# Substitutions in a minibinder against a bacterial bAvd-like domain-containing protein

The target is a bacterial bAvd-like domain-containing protein.

Target sequence: MAQYQHLPIYKTAYDLLVELMNTTKDFPRDFKFSLGEKIQNHVIELLVLIYKANSTKDKKDFICEIINQVQFLDLFLRISFDLKIIPQARYCALIEKTYSIAKQAQGWLKSSFEIEPEPAYAKV

Starting minibinder: SIARRRFNYFAKKLIKILEKDPKDITKKEIKKAVSYYINLIFIMRFDSEFDEEFPKISARFQKVIRPLDQ

Predicted starting complex, target first:
């Protein structure tokens, strides 16, 4: 079994995905297929990239894409807040999660440049 | 530095609210505290200078403001 589910970044991103799916389903009709759909697509891609980064030896490009997806999420969440689609308390909780993901991804990227053997998941 | 001045500004404003007795914190002040906290998060996102300072402020915010800002 790939053990990506035990990564702190994965747990934070999964919680964010669940919260965003619930938040965007309540978007007004005028925004569901613009902001709502973009938010959903970016958070799904975020989880896919975490899975890919954990599953490959050459993970730097995937981690950089994780950081990019967080930046897109931040943009669309800020727009949703400025448009009054999501309340301040919800926006605050959501950006706490994107901040956490960004910091963890930056640390993960830094460790991918260090000269230590990557732990191998040996099949027994 | 610009990041240091911005961090100090928002942190000082937030701490002033956090120091009040929770029963004396008005709804308007709760909204301001959340706004100041959001600004701190964005500063922290792009600058690791504050990685040691922010957790203490975050802990007080979670304890004092989060329960009031249902």

All structures and binding changes described here are computational predictions, not experimental observations.

## 1. Ile38Ala

With Ile38Ala in its second helix, the binder is predicted to bind less readily than the starting sequence, which remains the working design. Neither version has a reliable placement on the target, so contacts cannot explain this, though the lost hydrophobic bulk may matter.

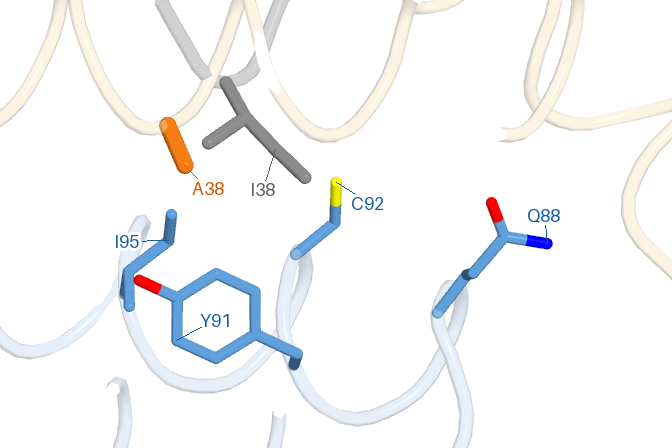
Ile38Ala, with the old side chain in gray, the new one in orange, and target Gln88, Tyr91, Cys92 and Ile95 in blue. Each close-up shows one of several predicted models, with close polar atoms joined by dashes; some don't hold up in repeat predictions, and the text doesn't count them.

## 2. Phe54Val

In the Phe54Val mutant, the modelled interaction is preserved. Trading this helix 3 ring for a small branched side chain leaves the binding geometry uncertain, and Phe54 stays.

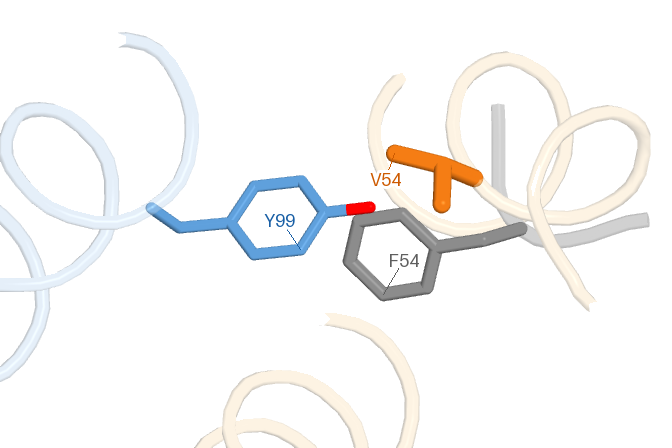
Phe54Val with target Tyr99, the old binder superimposed on the new pose.

## 3. Arg45Leu

Against the target, Arg45Leu is predicted to perform worse than the working design. Leucine removes a positive charge and hydrogen-bond donors from helix 2, but neither complex is defined well enough to identify lost partners.

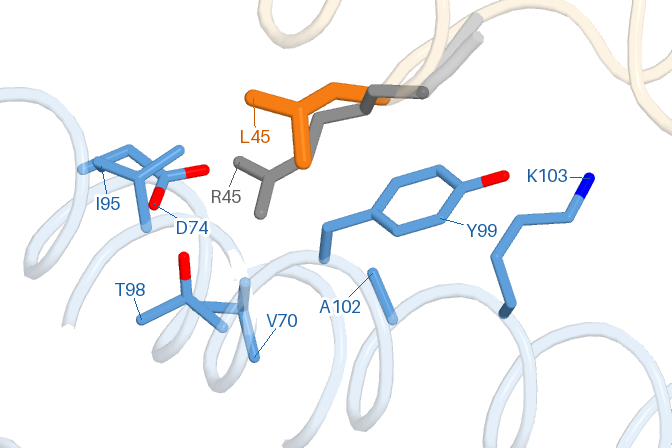
Arg45Leu with target Asp74, Thr98, Tyr99 and Ala102.

## 4. Tyr37Val

The Tyr37Val mutant's computed grip is looser than before. Valine lacks tyrosine's ring and hydroxyl and is a poor helix former. Any of these could matter in helix 2, and there are no dependable contacts to decide among them.

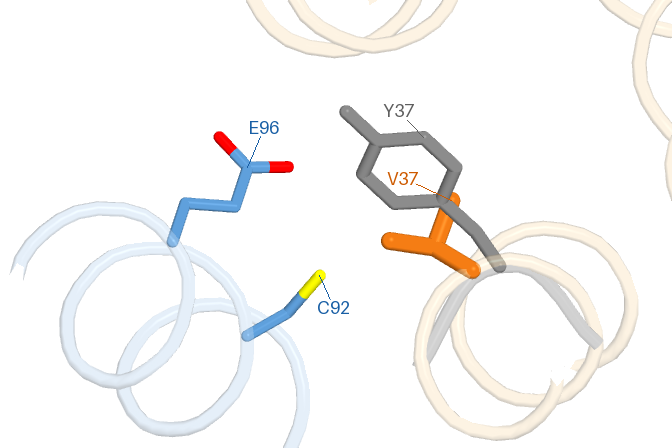
Tyr37Val with target Cys92 and Glu96.

## 5. Arg45His

Carrying Arg45His, the binder is expected to engage the target less readily. Its placement remains unclear, but histidine is shorter than arginine and mostly uncharged, so, like leucine, it may lack the necessary reach or charge.

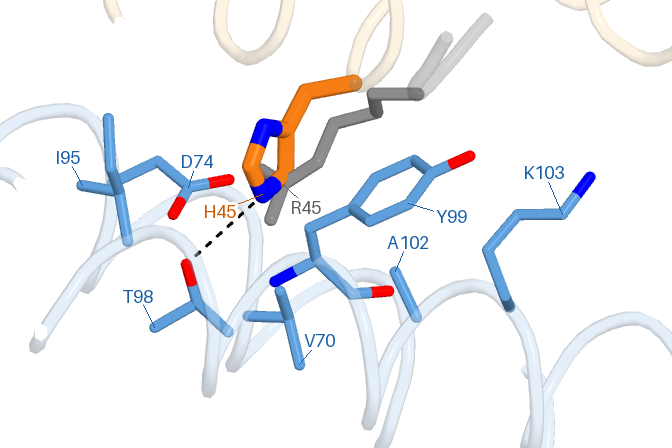
Arg45His with target Asp74, Thr98, Tyr99 and Ala102.

## 6. Arg45Met

In the Arg45Met mutant, the predicted interaction is weakened, again without a trustworthy pose. Methionine is long and flexible but neutral, which suggests that the charge is part of what these replacements lack.

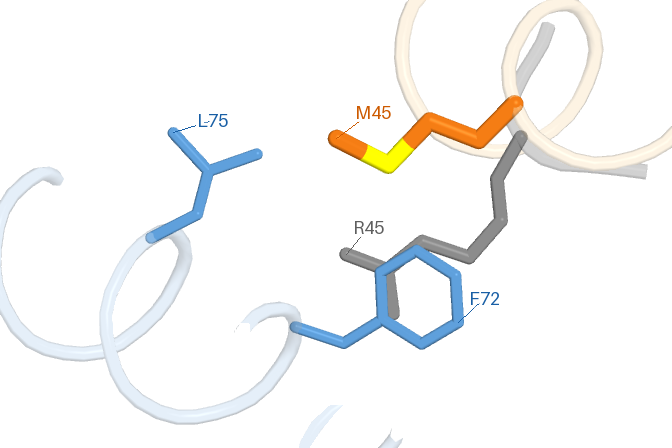
Arg45Met with target Phe72 and Leu75, the old binder superimposed on the new pose.

## 7. Ile38Glu

Ile38Glu fares worse than the working design in the predictions. No contacts can be assigned, but losses with both alanine and glutamate suggest that this position prefers a sizeable nonpolar side chain.

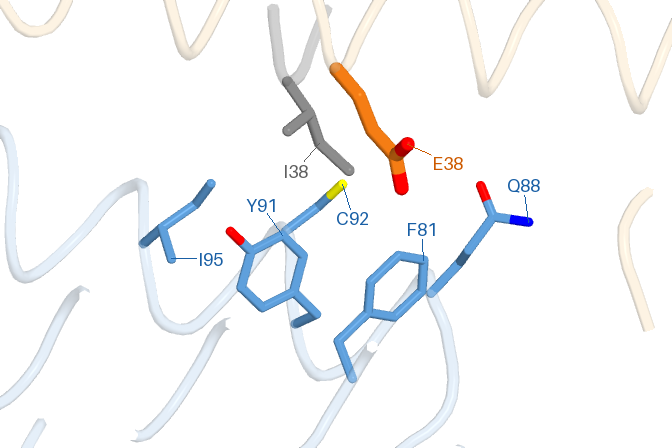
Ile38Glu with target Phe81, Gln88, Tyr91, Cys92 and Ile95.

## 8. Lys31Arg

The Lys31Arg mutant's modelled hold is about as tight as before. This helix 2 swap keeps the positive charge and leaves the pose unresolved. It is not carried forward.

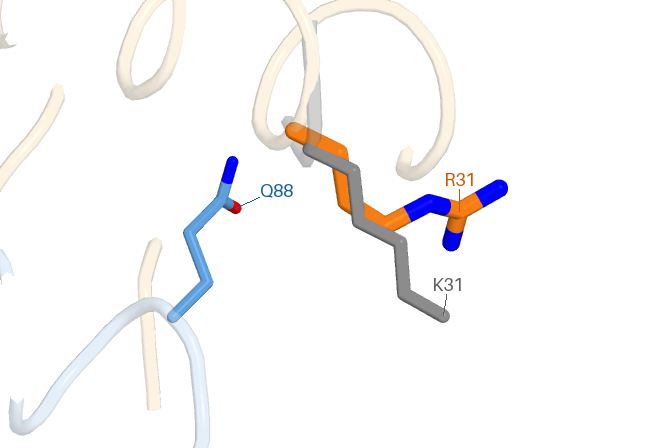
Lys31Arg with target Gln88.

## 9. Ile41Arg

With Ile41Arg, the binder is predicted to bind less readily. A long, charged side chain may disrupt a hydrophobic stretch of helix 2, although the structures are too uncertain to show it.

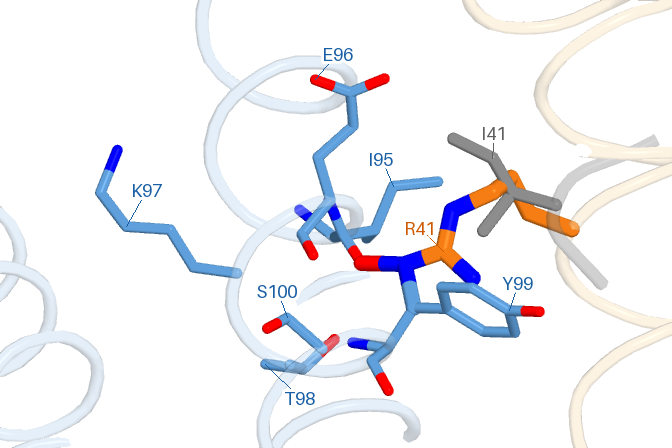
Ile41Arg with target Ile95, Glu96 and Tyr99.

## 10. Tyr37Arg

In the Tyr37Arg mutant, the computed interaction is weakened. Reliable contacts are again unavailable. Since neither valine nor arginine matches tyrosine, the aromatic ring may be what counts.

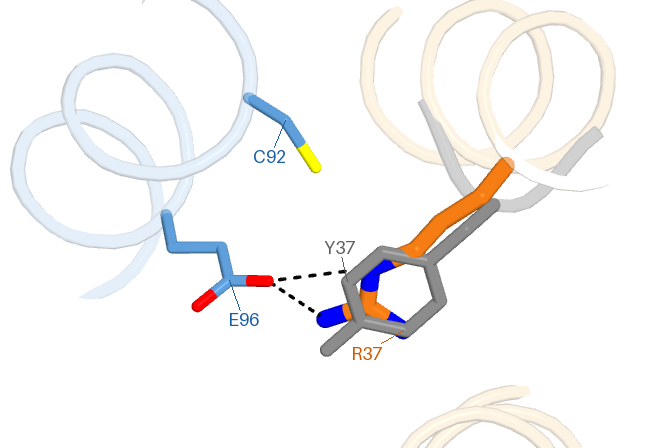
Tyr37Arg with target Cys92 and Glu96.

## 11. Arg45Lys

Arg45Lys is predicted to outperform the working design and takes its place. The binder, previously without a clear orientation, now sits in a defined pose. Its Lys45 forms a salt bridge with target Asp74, hydrogen bonds to Thr98 and lies against Tyr99 and Ala102, while its backbone hydrogen bonds to target Gln106.

Arginine is also positive, so charge alone cannot explain the gain. Lysine's compact ammonium tip probably fits between Asp74 and Thr98 better than a broad guanidinium group, with its methylene chain supplying the packing. Leucine, histidine and methionine would lack that long, charged reach.

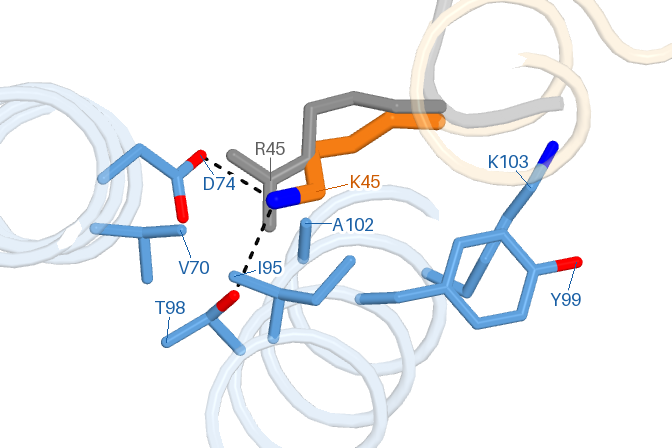
Arg45Lys with target Asp74, Thr98, Tyr99 and Ala102.

## 12. Asp51Trp

The Asp51Trp mutant's predicted grip is far looser than before. Binder Asp51, in helix 3, forms a salt bridge with target Lys103, whereas with tryptophan the whole binder loses its defined placement. The missing charge pair, the added bulk or both could be responsible.

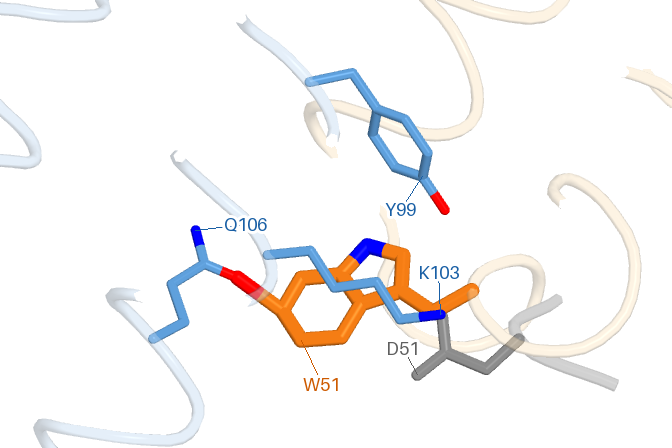
Asp51Trp with target Tyr99, Lys103 and Gln106.

## 13. Arg66Lys

With Arg66Lys, the binder is expected to bind much as before. Both side chains reach from helix 3 to form a salt bridge with target Glu96, so this site seems to accept either positive group. Arg66 stays.

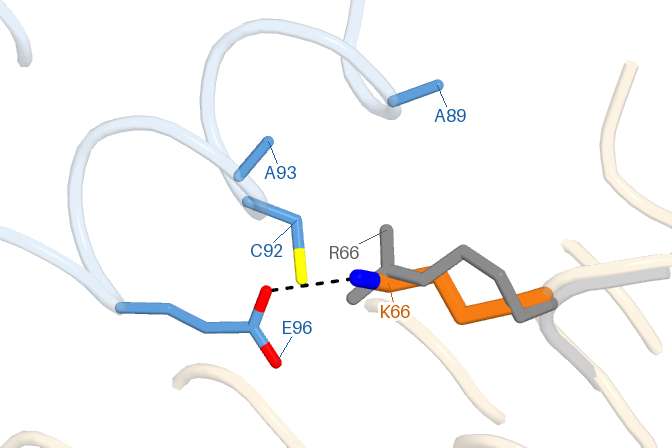
Arg66Lys with target Ala89, Cys92, Ala93 and Glu96.

## 14. Phe42His

In the Phe42His mutant, the modelled interaction is preserved. Phe42, in binder helix 2, rests against target Asp74 and Ile95, while histidine instead hydrogen bonds to target Tyr91.

Elsewhere, binder Lys45 gains packing against target Asp74, and the backbone of binder Asp47 gains a hydrogen bond to target Lys103. The backbone of binder Lys31 loses its bond to target Gln88. These changes appear to cancel, and Phe42 is retained.

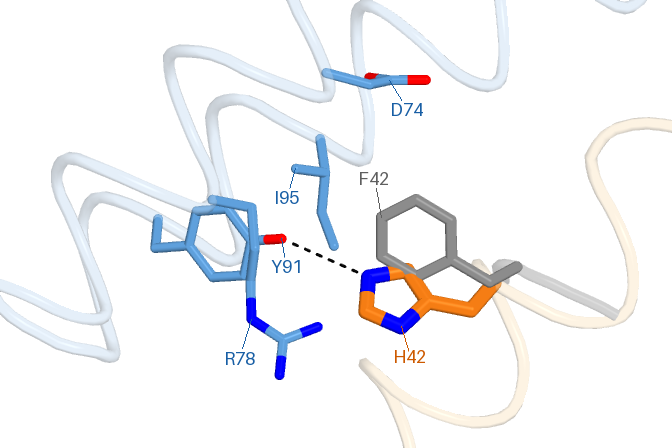
Phe42His with target Asp74, Arg78, Tyr91 and Ile95.

## 15. Lys45Ser

Against the target, Lys45Ser is predicted to perform far worse than the working design. The complex no longer has a dependable geometry. Serine is uncharged and presumably too short to replace lysine's bonds to target Asp74 and Thr98 or its packing against Tyr99 and Ala102.

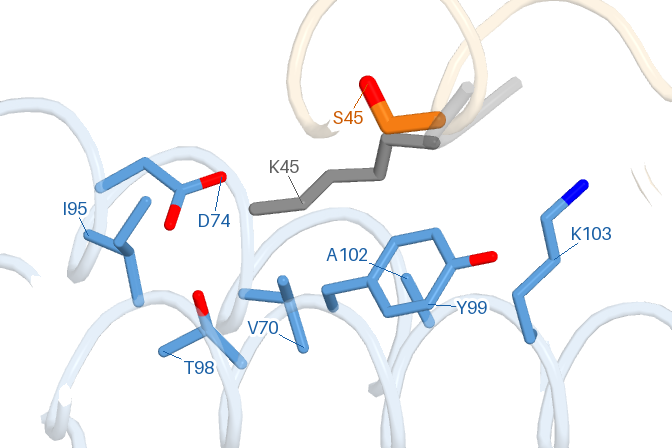
Lys45Ser superimposed on the earlier design's pose, with target Asp74, Thr98, Tyr99 and Ala102.

## 16. Val34Tyr

The Val34Tyr mutant's computed grip is tighter, and the substitution joins Arg45Lys in the working design. Valine at this helix 2 position touches target Gln88 and Cys92. Tyrosine keeps both contacts and adds Ala89. The small side chains of Ala89 and Cys92 likely leave room for a flat ring to cover more of the target helix.

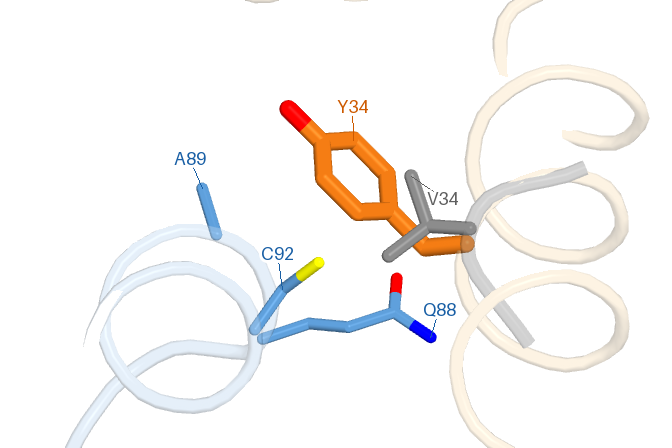
Val34Tyr with target Gln88, Ala89 and Cys92.

## 17. Met44Ser

With Met44Ser, the binder is predicted to bind far more readily, and this becomes the working design. Met44, in helix 2, leans on target Tyr99 and hydrogen bonds through its backbone to target Lys103. Serine keeps only the backbone bond.

The new contacts arise elsewhere. The backbone of binder Lys45 hydrogen bonds to target Lys103, binder Phe46 meets target Gln71, and binder Arg66 hydrogen bonds to the backbone of target Ala89. Methionine may have propped the surfaces apart, so that a smaller residue lets them settle together. A side chain that touches the target is not necessarily helping.

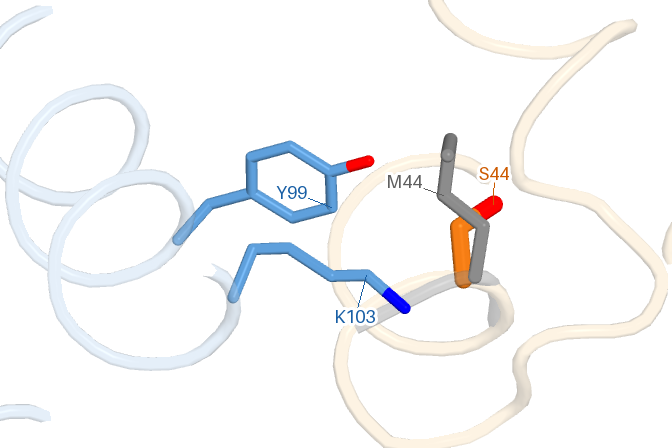
Met44Ser with target Tyr99 and Lys103.

## 18. Phe42Leu

In the Phe42Leu mutant, the predicted interaction is essentially unchanged. Leucine keeps the contact with target Ile95 but gives up Asp74, against which binder Lys45 now packs. Binder Arg66 also loses its bond to the backbone of target Ala89. As with histidine, the phenyl ring looks dispensable, but the working design keeps Phe42.

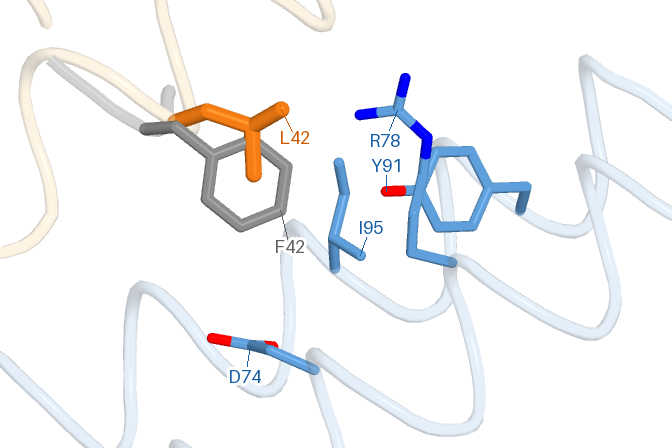
Phe42Leu with target Asp74, Arg78, Tyr91 and Ile95.

## 19. Arg66Phe

Arg66Phe is computed to perform worse than the working design and is dropped. Arginine pairs with target Glu96 and hydrogen bonds to the Ala89 backbone, while phenylalanine finds no lasting partner. Since lysine is tolerated here in an earlier background, the lost salt bridge is the likelier cause.

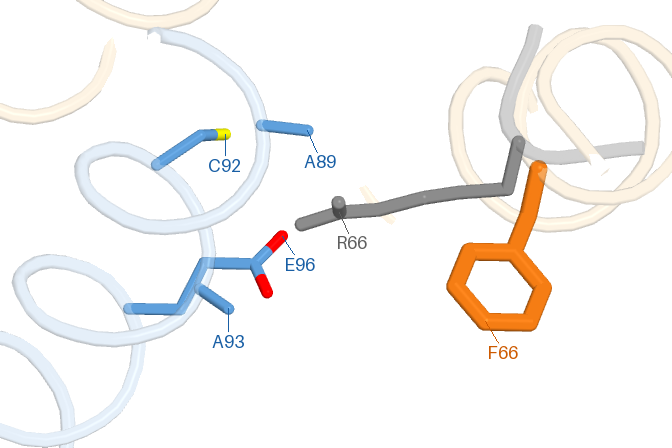
Arg66Phe with target Ala89, Cys92, Ala93 and Glu96.

## What the target wants from a binder

The best design overall combines Val34Tyr, Met44Ser and Arg45Lys. It has a well-defined modelled interface and is predicted to bind far better than the start.

Final sequence: SIARRRFNYFAKKLIKILEKDPKDITKKEIKKAYSYYINLIFISKFDSEFDEEFPKISARFQKVIRPLDQ

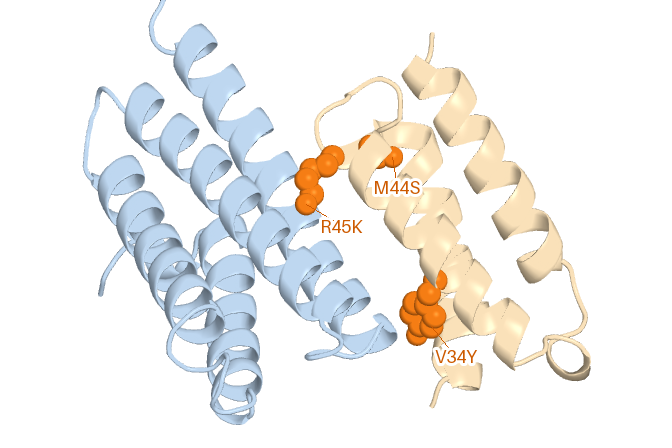
The final complex, with the target in pale blue, the binder in pale orange and the side chains that differ from the start as orange spheres.

The predictions favor a binder anchored by lysine at position 45, paired with target Asp74 and Thr98. No other residue tried there matches it, even arginine. Helix 3 adds two charge pairs, with aspartate at 51 facing target Lys103 and arginine or lysine at 66 facing target Glu96.

Along helix 2, they favor aromatic and hydrophobic side chains. Binder Tyr34 covers target Gln88, Ala89 and Cys92, and binder Tyr37 lies against Cys92 and Glu96, hydrogen bonding to the latter. Binder Ile38 contacts target Tyr91, Cys92 and Ile95, while binder Ile41 meets Ile95 and Tyr99. In the following loop, Phe46 nestles against target Ile67, Gln71, Ala102 and Gln106, though no mutant tests it.

At binder position 44, small serine is strongly preferred to methionine, whereas 42 accepts phenylalanine, histidine or leucine. Positions 31 and 54 each tolerate one swap, though only the poorly placed starting design is tested.

The predictions argue against removing the charges at 45, 51 or 66, replacing the ring at 37, shrinking 38, or putting glutamate at 38 or arginine at 41.